The target is an NlpC/P60 domain-containing protein from Vibrio.

Target sequence: MNFGGENGLQKVGLGGIHPLTQRYVLWEKMDMDIPDRFKNVRYVSSRIPGCKDDSDLTLGANCQVFAYNLLRDFGLNPPNYRSSELWNDSELSEVVTEFKPLDIMLYNDSADSYGAHVGVYAGNGLVYHLSLSNGLPKFERHLDLLQQSKYRFFIGAKRIKQFGA

Starting minibinder sequence: SMKEKAKAVKQMLIDAIALVNGYKAERKAEGGSSDVPSQEEFIKLLRIQLEGAAKKSLKDDPELQKKATDALIELARKLLQ

All structures and binding effects described here come from computation, not from measurement.

Problem: What happens to binding if p.Asn21Arg and p.Glu41Pro are introduced into the starting binder?

Solution: Predicted binding decreases. Asn21, in helix 1, rests against target Thr97 and hydrogen-bonds to its backbone, while Glu41, in helix 2, has no steady contact. The variant cannot be placed reliably on the target. Arginine may lose the hydrogen bond, or proline may disrupt the helix. The start remains the working design.

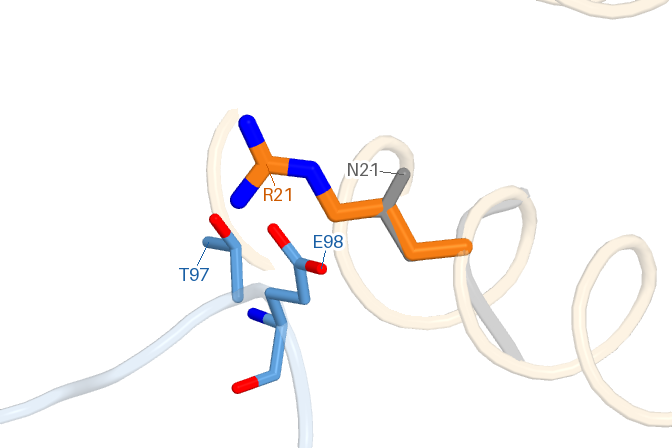
p.Asn21Arg overlaid on the earlier pose, with the old side chain gray, the new one orange, and target Thr97 and Glu98 blue. Only one of the repeated predictions is pictured each time, with dashes for its possible hydrogen bonds; the text goes by what most predictions agree on, which may be fewer bonds.

Problem: Is there any binding benefit from p.Asp15Glu with p.Leu19Ser?

Solution: None; the pair is a predicted liability. In helix 1, Leu19 packs against target Phe154, and Asp15 grazes target Phe154 and Ile155. The variant's pose is uncertain, but small, polar serine would plausibly cover the aromatic ring less well than leucine does.

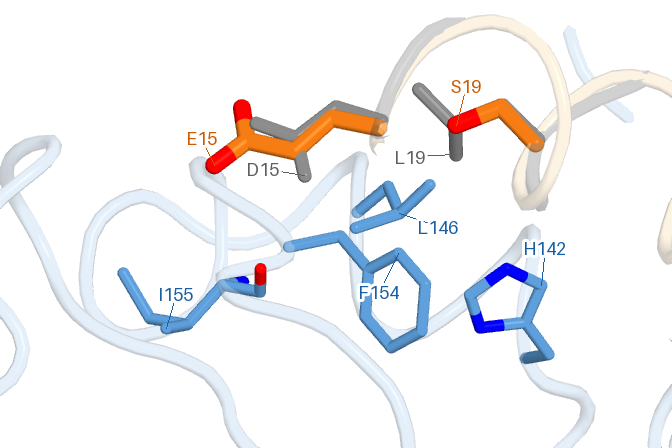
p.Leu19Ser and p.Asp15Glu on the earlier pose, near target Phe154 and Ile155.

Problem: Do p.Phe42Tyr and p.Gly52Val help or hurt?

Solution: They hurt predicted binding. In helix 2, Phe42 lies against target Leu143, and Gly52 skims target Phe153. No dependable pose emerges. Tyrosine's hydroxyl may suit the nonpolar contact poorly, or valine may crowd a spot where glycine fits.

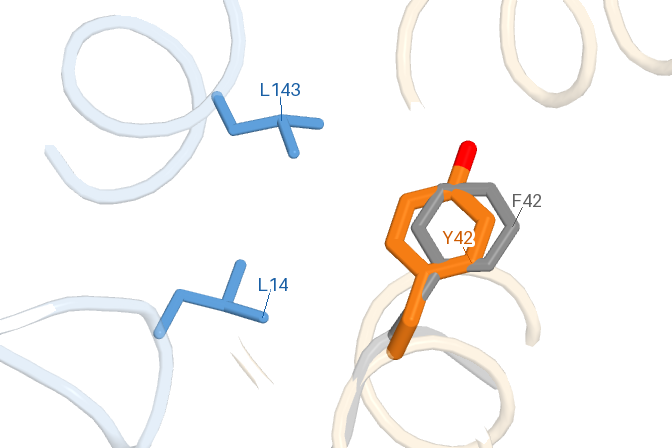
p.Phe42Tyr on the earlier pose, near target Leu14 and Leu143.

Problem: Does the p.Ala25Val variant bind the target more tightly than the working design?

Solution: Yes, it is predicted to bind far more tightly. Ala25, in helix 1, only brushes target Tyr121, whereas valine packs against Asn124 in a target loop. Its two extra methyl groups probably fill space that alanine leaves open. The gain comes even though binder Asn21 and Ala29 lose their packing on target Thr97 and Asn124, respectively. Val25 enters the working design.

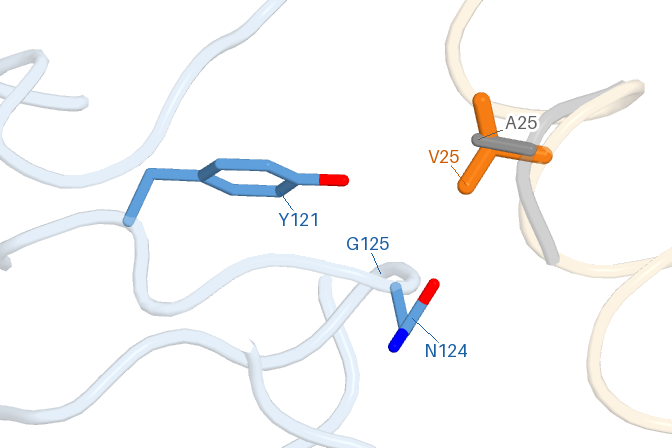
p.Ala25Val beside target Tyr121, Asn124 and Gly125.

Problem: What happens to binding with p.Glu30Ser and p.Gln49Asn?

Solution: Predicted binding increases. Serine gives up the packing and salt bridge that Glu30, in helix 1, makes with target Arg141. In helix 2, Asn49 keeps glutamine's hydrogen bonds to the backbone of target Arg152 and Phe154, though here it loses the packing on Phe153. Binder Leu45 now meets target Gln147, and binder Ile48 meets target Arg152 and Phe153. The shorter amide may draw the helix closer, but neither replacement is tested alone. Both are carried forward.

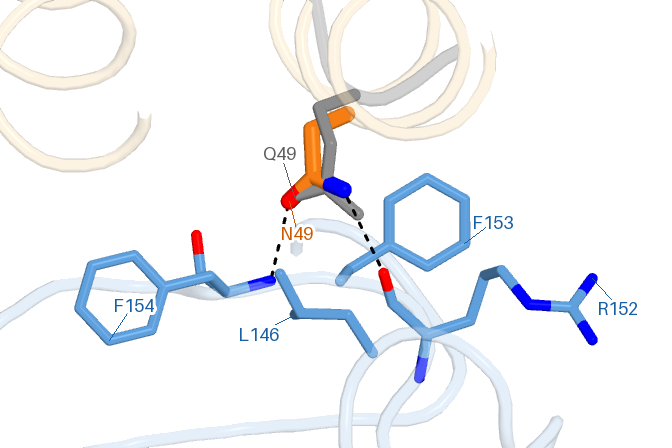
p.Gln49Asn beside target Arg152, Phe153 and Phe154.

Problem: Does binding benefit from p.Ala53Asn with p.Lys56Tyr?

Solution: No, they are a large predicted liability. In helix 2, Asn53 leans on target Ala111, which alanine hardly reaches. Tyr56, however, loses lysine's contacts with target Ala111 and Asp112, and binder Ile48 leaves target Arg152. These losses may outweigh the new contact.

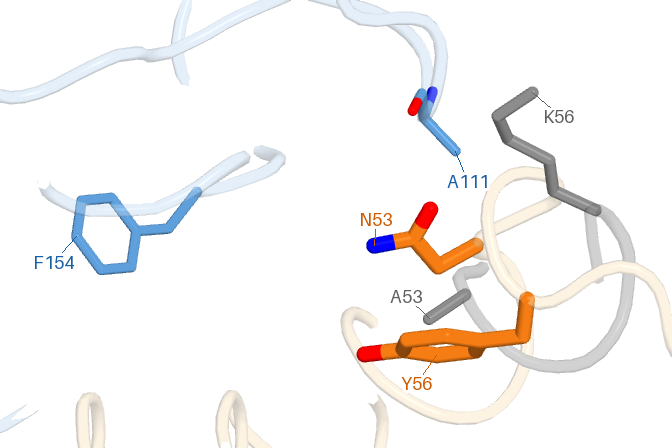
p.Lys56Tyr and p.Ala53Asn near target Ala111 and Phe154, with the old binder laid onto the new pose.

Problem: Does combining p.Gly22Trp and p.Ile48Trp help or hurt?

Solution: It hurts modelled binding badly. Gly22, in helix 1, lies just within reach of target Phe99 and His142, while Ile48 sits against target Arg152 and Phe153. The variant has no trustworthy pose. Glycine lets a helix approach a surface closely, so tryptophan there probably clashes, although bulk at position 48 could also contribute.

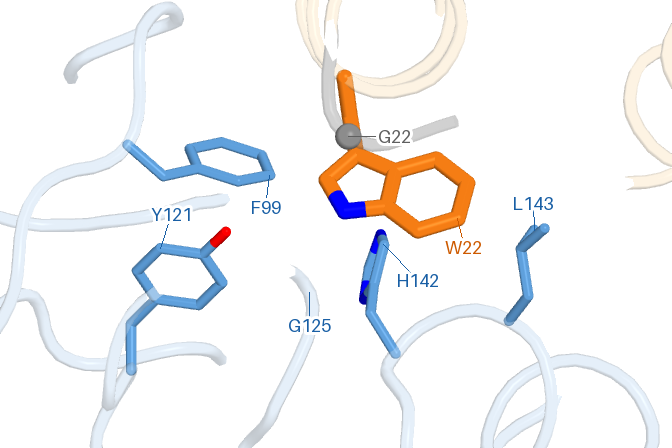
p.Gly22Trp among target Phe99, Tyr121 and His142.

Problem: Does the variant with p.Leu45Met and p.Asn49Glu bind more tightly than the working design?

Solution: No; predicted binding is far weaker, and the pose is unresolved. Leu45, in helix 2, packs against Leu146 and Gln147 of a target helix, and Asn49 hydrogen-bonds to the target backbone. Unlike an amide, charged glutamate cannot donate a side-chain hydrogen bond, which may explain the loss. Methionine's share cannot be separated.

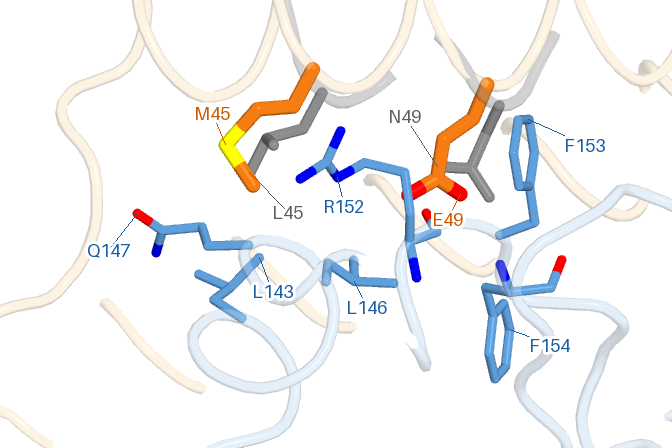
p.Asn49Glu and p.Leu45Met on the earlier pose, near target Leu146, Gln147, Arg152 and Phe154.

Problem: What happens to binding on introducing p.Ile48Glu and p.Lys78Glu?

Solution: Computed binding decreases sharply. Glu48 loses isoleucine's hold on target Arg152 and Phe153, and the binder shifts, gaining a salt bridge from its Glu26 to target Arg141. Position 78, in helix 3, has no steady target contact before or after, so lost nonpolar packing at position 48 is the likelier cause.

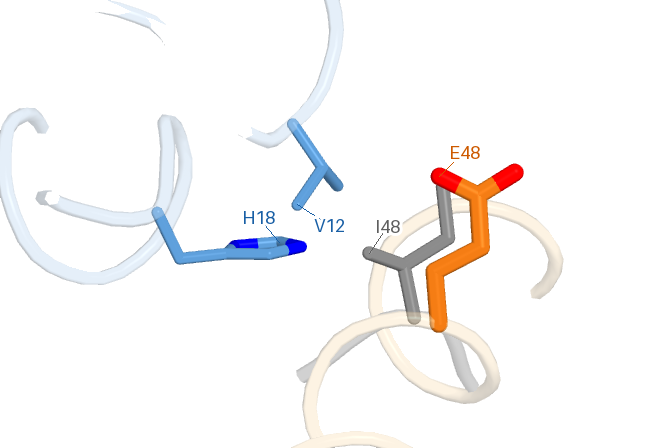
p.Ile48Glu with target Val12 and His18, the old binder laid onto the new pose.

Problem: Is there any binding benefit from p.Ile48Glu with p.Asn49Tyr?

Solution: None; the predicted penalty is large, and no convincing pose is found. Glutamate probably forfeits the packing on target Arg152 and Phe153 again, while tyrosine may be too bulky to reproduce asparagine's hydrogen bonds to the target backbone.

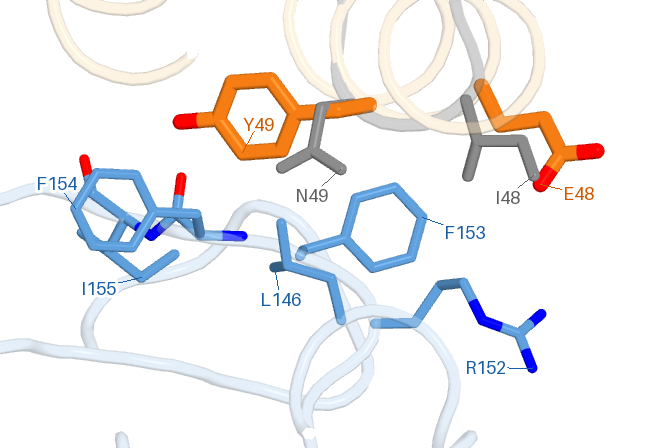
p.Asn49Tyr and p.Ile48Glu on the earlier pose, near target Arg152, Phe153 and Phe154.

Problem: Do p.Lys28Ala and p.Ala29His help or hurt?

Solution: Neither, by prediction. In helix 1, position 28 has no lasting target contact as lysine or alanine. In this comparison, both alanine and histidine at position 29 touch target Asn124, so the larger ring seems to add little. The working design stays as it is.

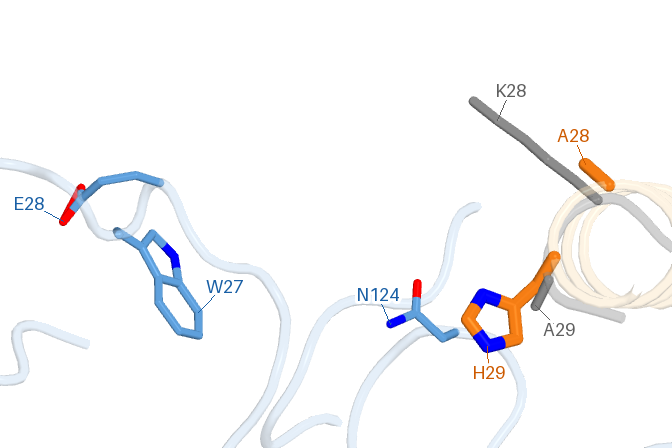
p.Ala29His and p.Lys28Ala near target Trp27, Glu28 and Asn124.

Problem: Does the p.Tyr23His variant bind more tightly than the working design?

Solution: No; binding is expected to be far weaker. Tyr23, in helix 1, covers target Leu143 along with binder Pro37 and Phe42. This replacement alone leaves the binder without a reliable pose, suggesting that the smaller, more polar histidine cannot sustain that hydrophobic cluster.

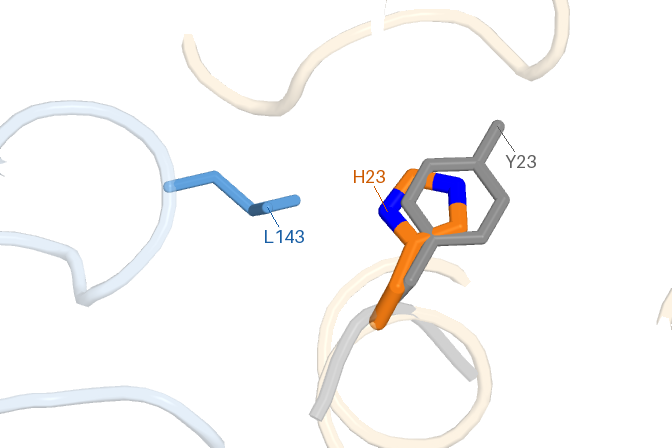
p.Tyr23His on the earlier pose, beside target Leu143.

Problem: What happens to binding with p.Asp15Leu and p.Lys56Arg?

Solution: Predicted binding increases. Where Asp15 merely grazes target Ile155, leucine lays a nonpolar side chain against target Phe154. Arg56 keeps lysine's packing on target Ala111 and Asp112 and adds a salt bridge to that aspartate. Either replacement could supply the gain, and both join the working design.

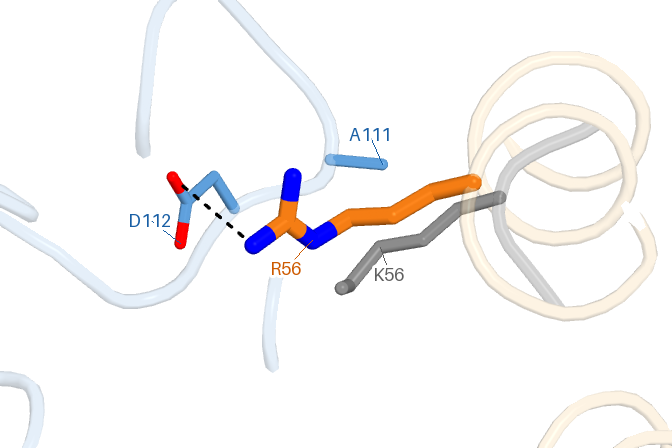
p.Lys56Arg beside target Ala111 and Asp112.

Problem: Is there any binding benefit from p.Asn49Gln with p.Arg56Phe?

Solution: No benefit and no harm are predicted. Here both amides at position 49 touch target Phe153 and bond to the backbone of Arg152 and Phe154. Phe56 retains packing on target Ala111 and Asp112 without the salt bridge, and binder Leu45 loses target Gln147. The salt bridge thus seems dispensable, unless glutamine compensates. Neither replacement is kept.

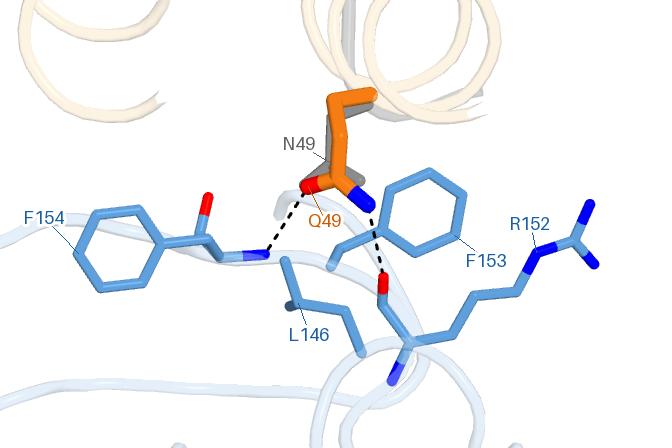
p.Asn49Gln beside target Arg152, Phe153 and Phe154.

Problem: Does p.Glu26Val help or hurt?

Solution: Neither; modelled binding is about the same. In helix 1, valine loses glutamate's hydrogen bond to the backbone of target Leu143, still packs against target Gly125 and Leu143, and trades His142 for Arg141. Binder Ala29 gains contact with target Asn124, and binder Asp35 forms a salt bridge with target Arg141, while binder Ile48 loses target Arg152. These changes may cancel out. Glu26 stays.

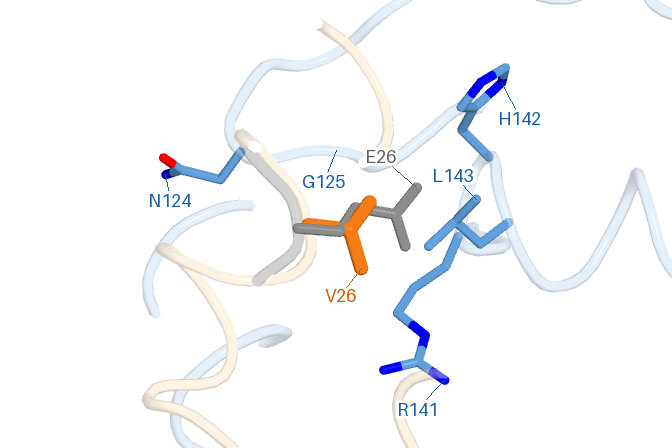
p.Glu26Val among target Gly125, Arg141, His142 and Leu143.

Problem: Does the variant with p.Ile14Leu and p.Asp35Phe bind more tightly than the working design?

Solution: No, predicted binding is essentially unchanged. Leu14, in helix 1, settles against target Thr97, which isoleucine only skims. In the binder's loop, Phe35 reaches target Trp27, whereas aspartate has no steady partner. The contacts do not explain why this added packing brings no gain. Neither replacement is adopted.

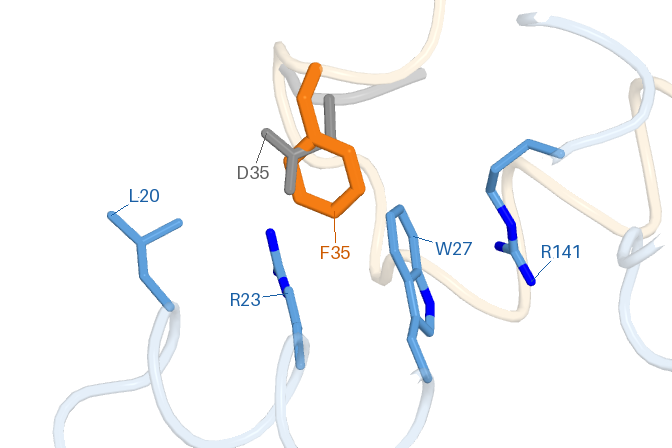
p.Asp35Phe near target Leu20, Arg23, Trp27 and Arg141.

Problem: What happens to binding if p.Leu15Tyr and p.Val36Phe are introduced?

Solution: Predicted binding decreases greatly. Leu15 rests on target Phe154, and Val36, in the binder's loop, lightly touches target Leu143. Either larger ring might crowd the interface, but without a dependable pose the cause remains open.

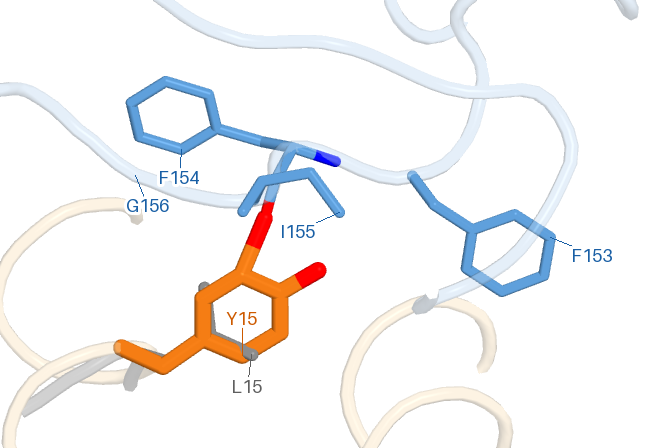
p.Leu15Tyr near target Phe153, Phe154 and Ile155.

Problem: Is there any binding benefit from p.Val36Asn?

Solution: The prediction shows neither benefit nor harm. Valine's glancing contact with target Leu143 gives way to a hydrogen bond from the Asn36 backbone to target Arg141, which also gains a salt bridge with binder Glu26. Such polar contacts may barely repay the cost of displacing water. Val36 is retained.

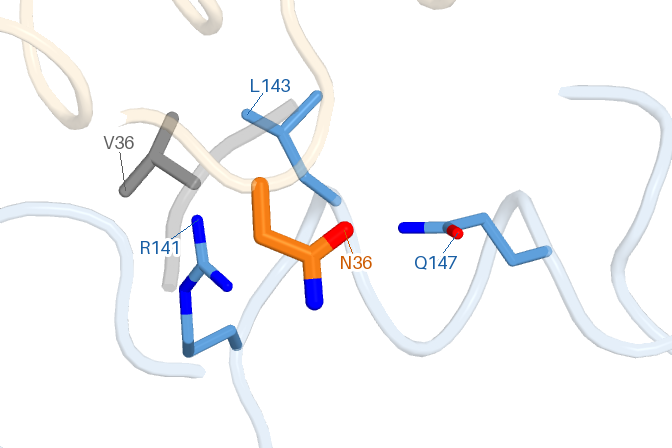
p.Val36Asn near target Arg141, Leu143 and Gln147.

The best design overall carries p.Asp15Leu, p.Ala25Val, p.Glu30Ser, p.Gln49Asn and p.Lys56Arg. It has a confidently modelled interface and is predicted to bind far better than the start.

Final sequence: SMKEKAKAVKQMLILAIALVNGYKVERKASGGSSDVPSQEEFIKLLRINLEGAAKRSLKDDPELQKKATDALIELARKLLQ

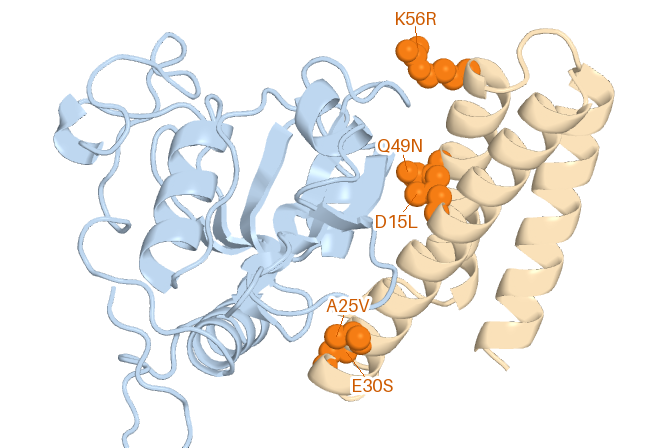
The final complex, with the target pale blue, the binder pale orange, and side chains that differ from the start as orange spheres.

Against this target, the predictions favor close, largely nonpolar packing from binder helices 1 and 2. Binder Tyr23, Phe42 and the loop residue Pro37 gather around target Leu143; binder Leu15 and Leu19 cover target Phe154; and binder Ile17 and Ala18 meet target Thr97. Binder Leu45 lies against target Gln147, and binder Ile48 against target Arg152 and Phe153. The clearest single gain comes from a compact, branched valine at position 25, facing target Asn124.

The favored polar contacts use amides to reach the target's backbone: asparagine at binder position 21, and asparagine or glutamine at 49. Position 56 appears to need a side chain that stays against target Ala111 and Asp112, as arginine and phenylalanine both do. Extra contacts from binder loop positions 35 and 36 bring no predicted gain.

The predictions argue directly against histidine at binder position 23. Less certainly, because these replacements come in pairs, they disfavor bulky aromatics at 15, 22, 36 and 48, serine at 19, arginine at 21, tyrosine at 42 or 56, glutamate at 48, and glutamate or tyrosine in place of the amide at 49.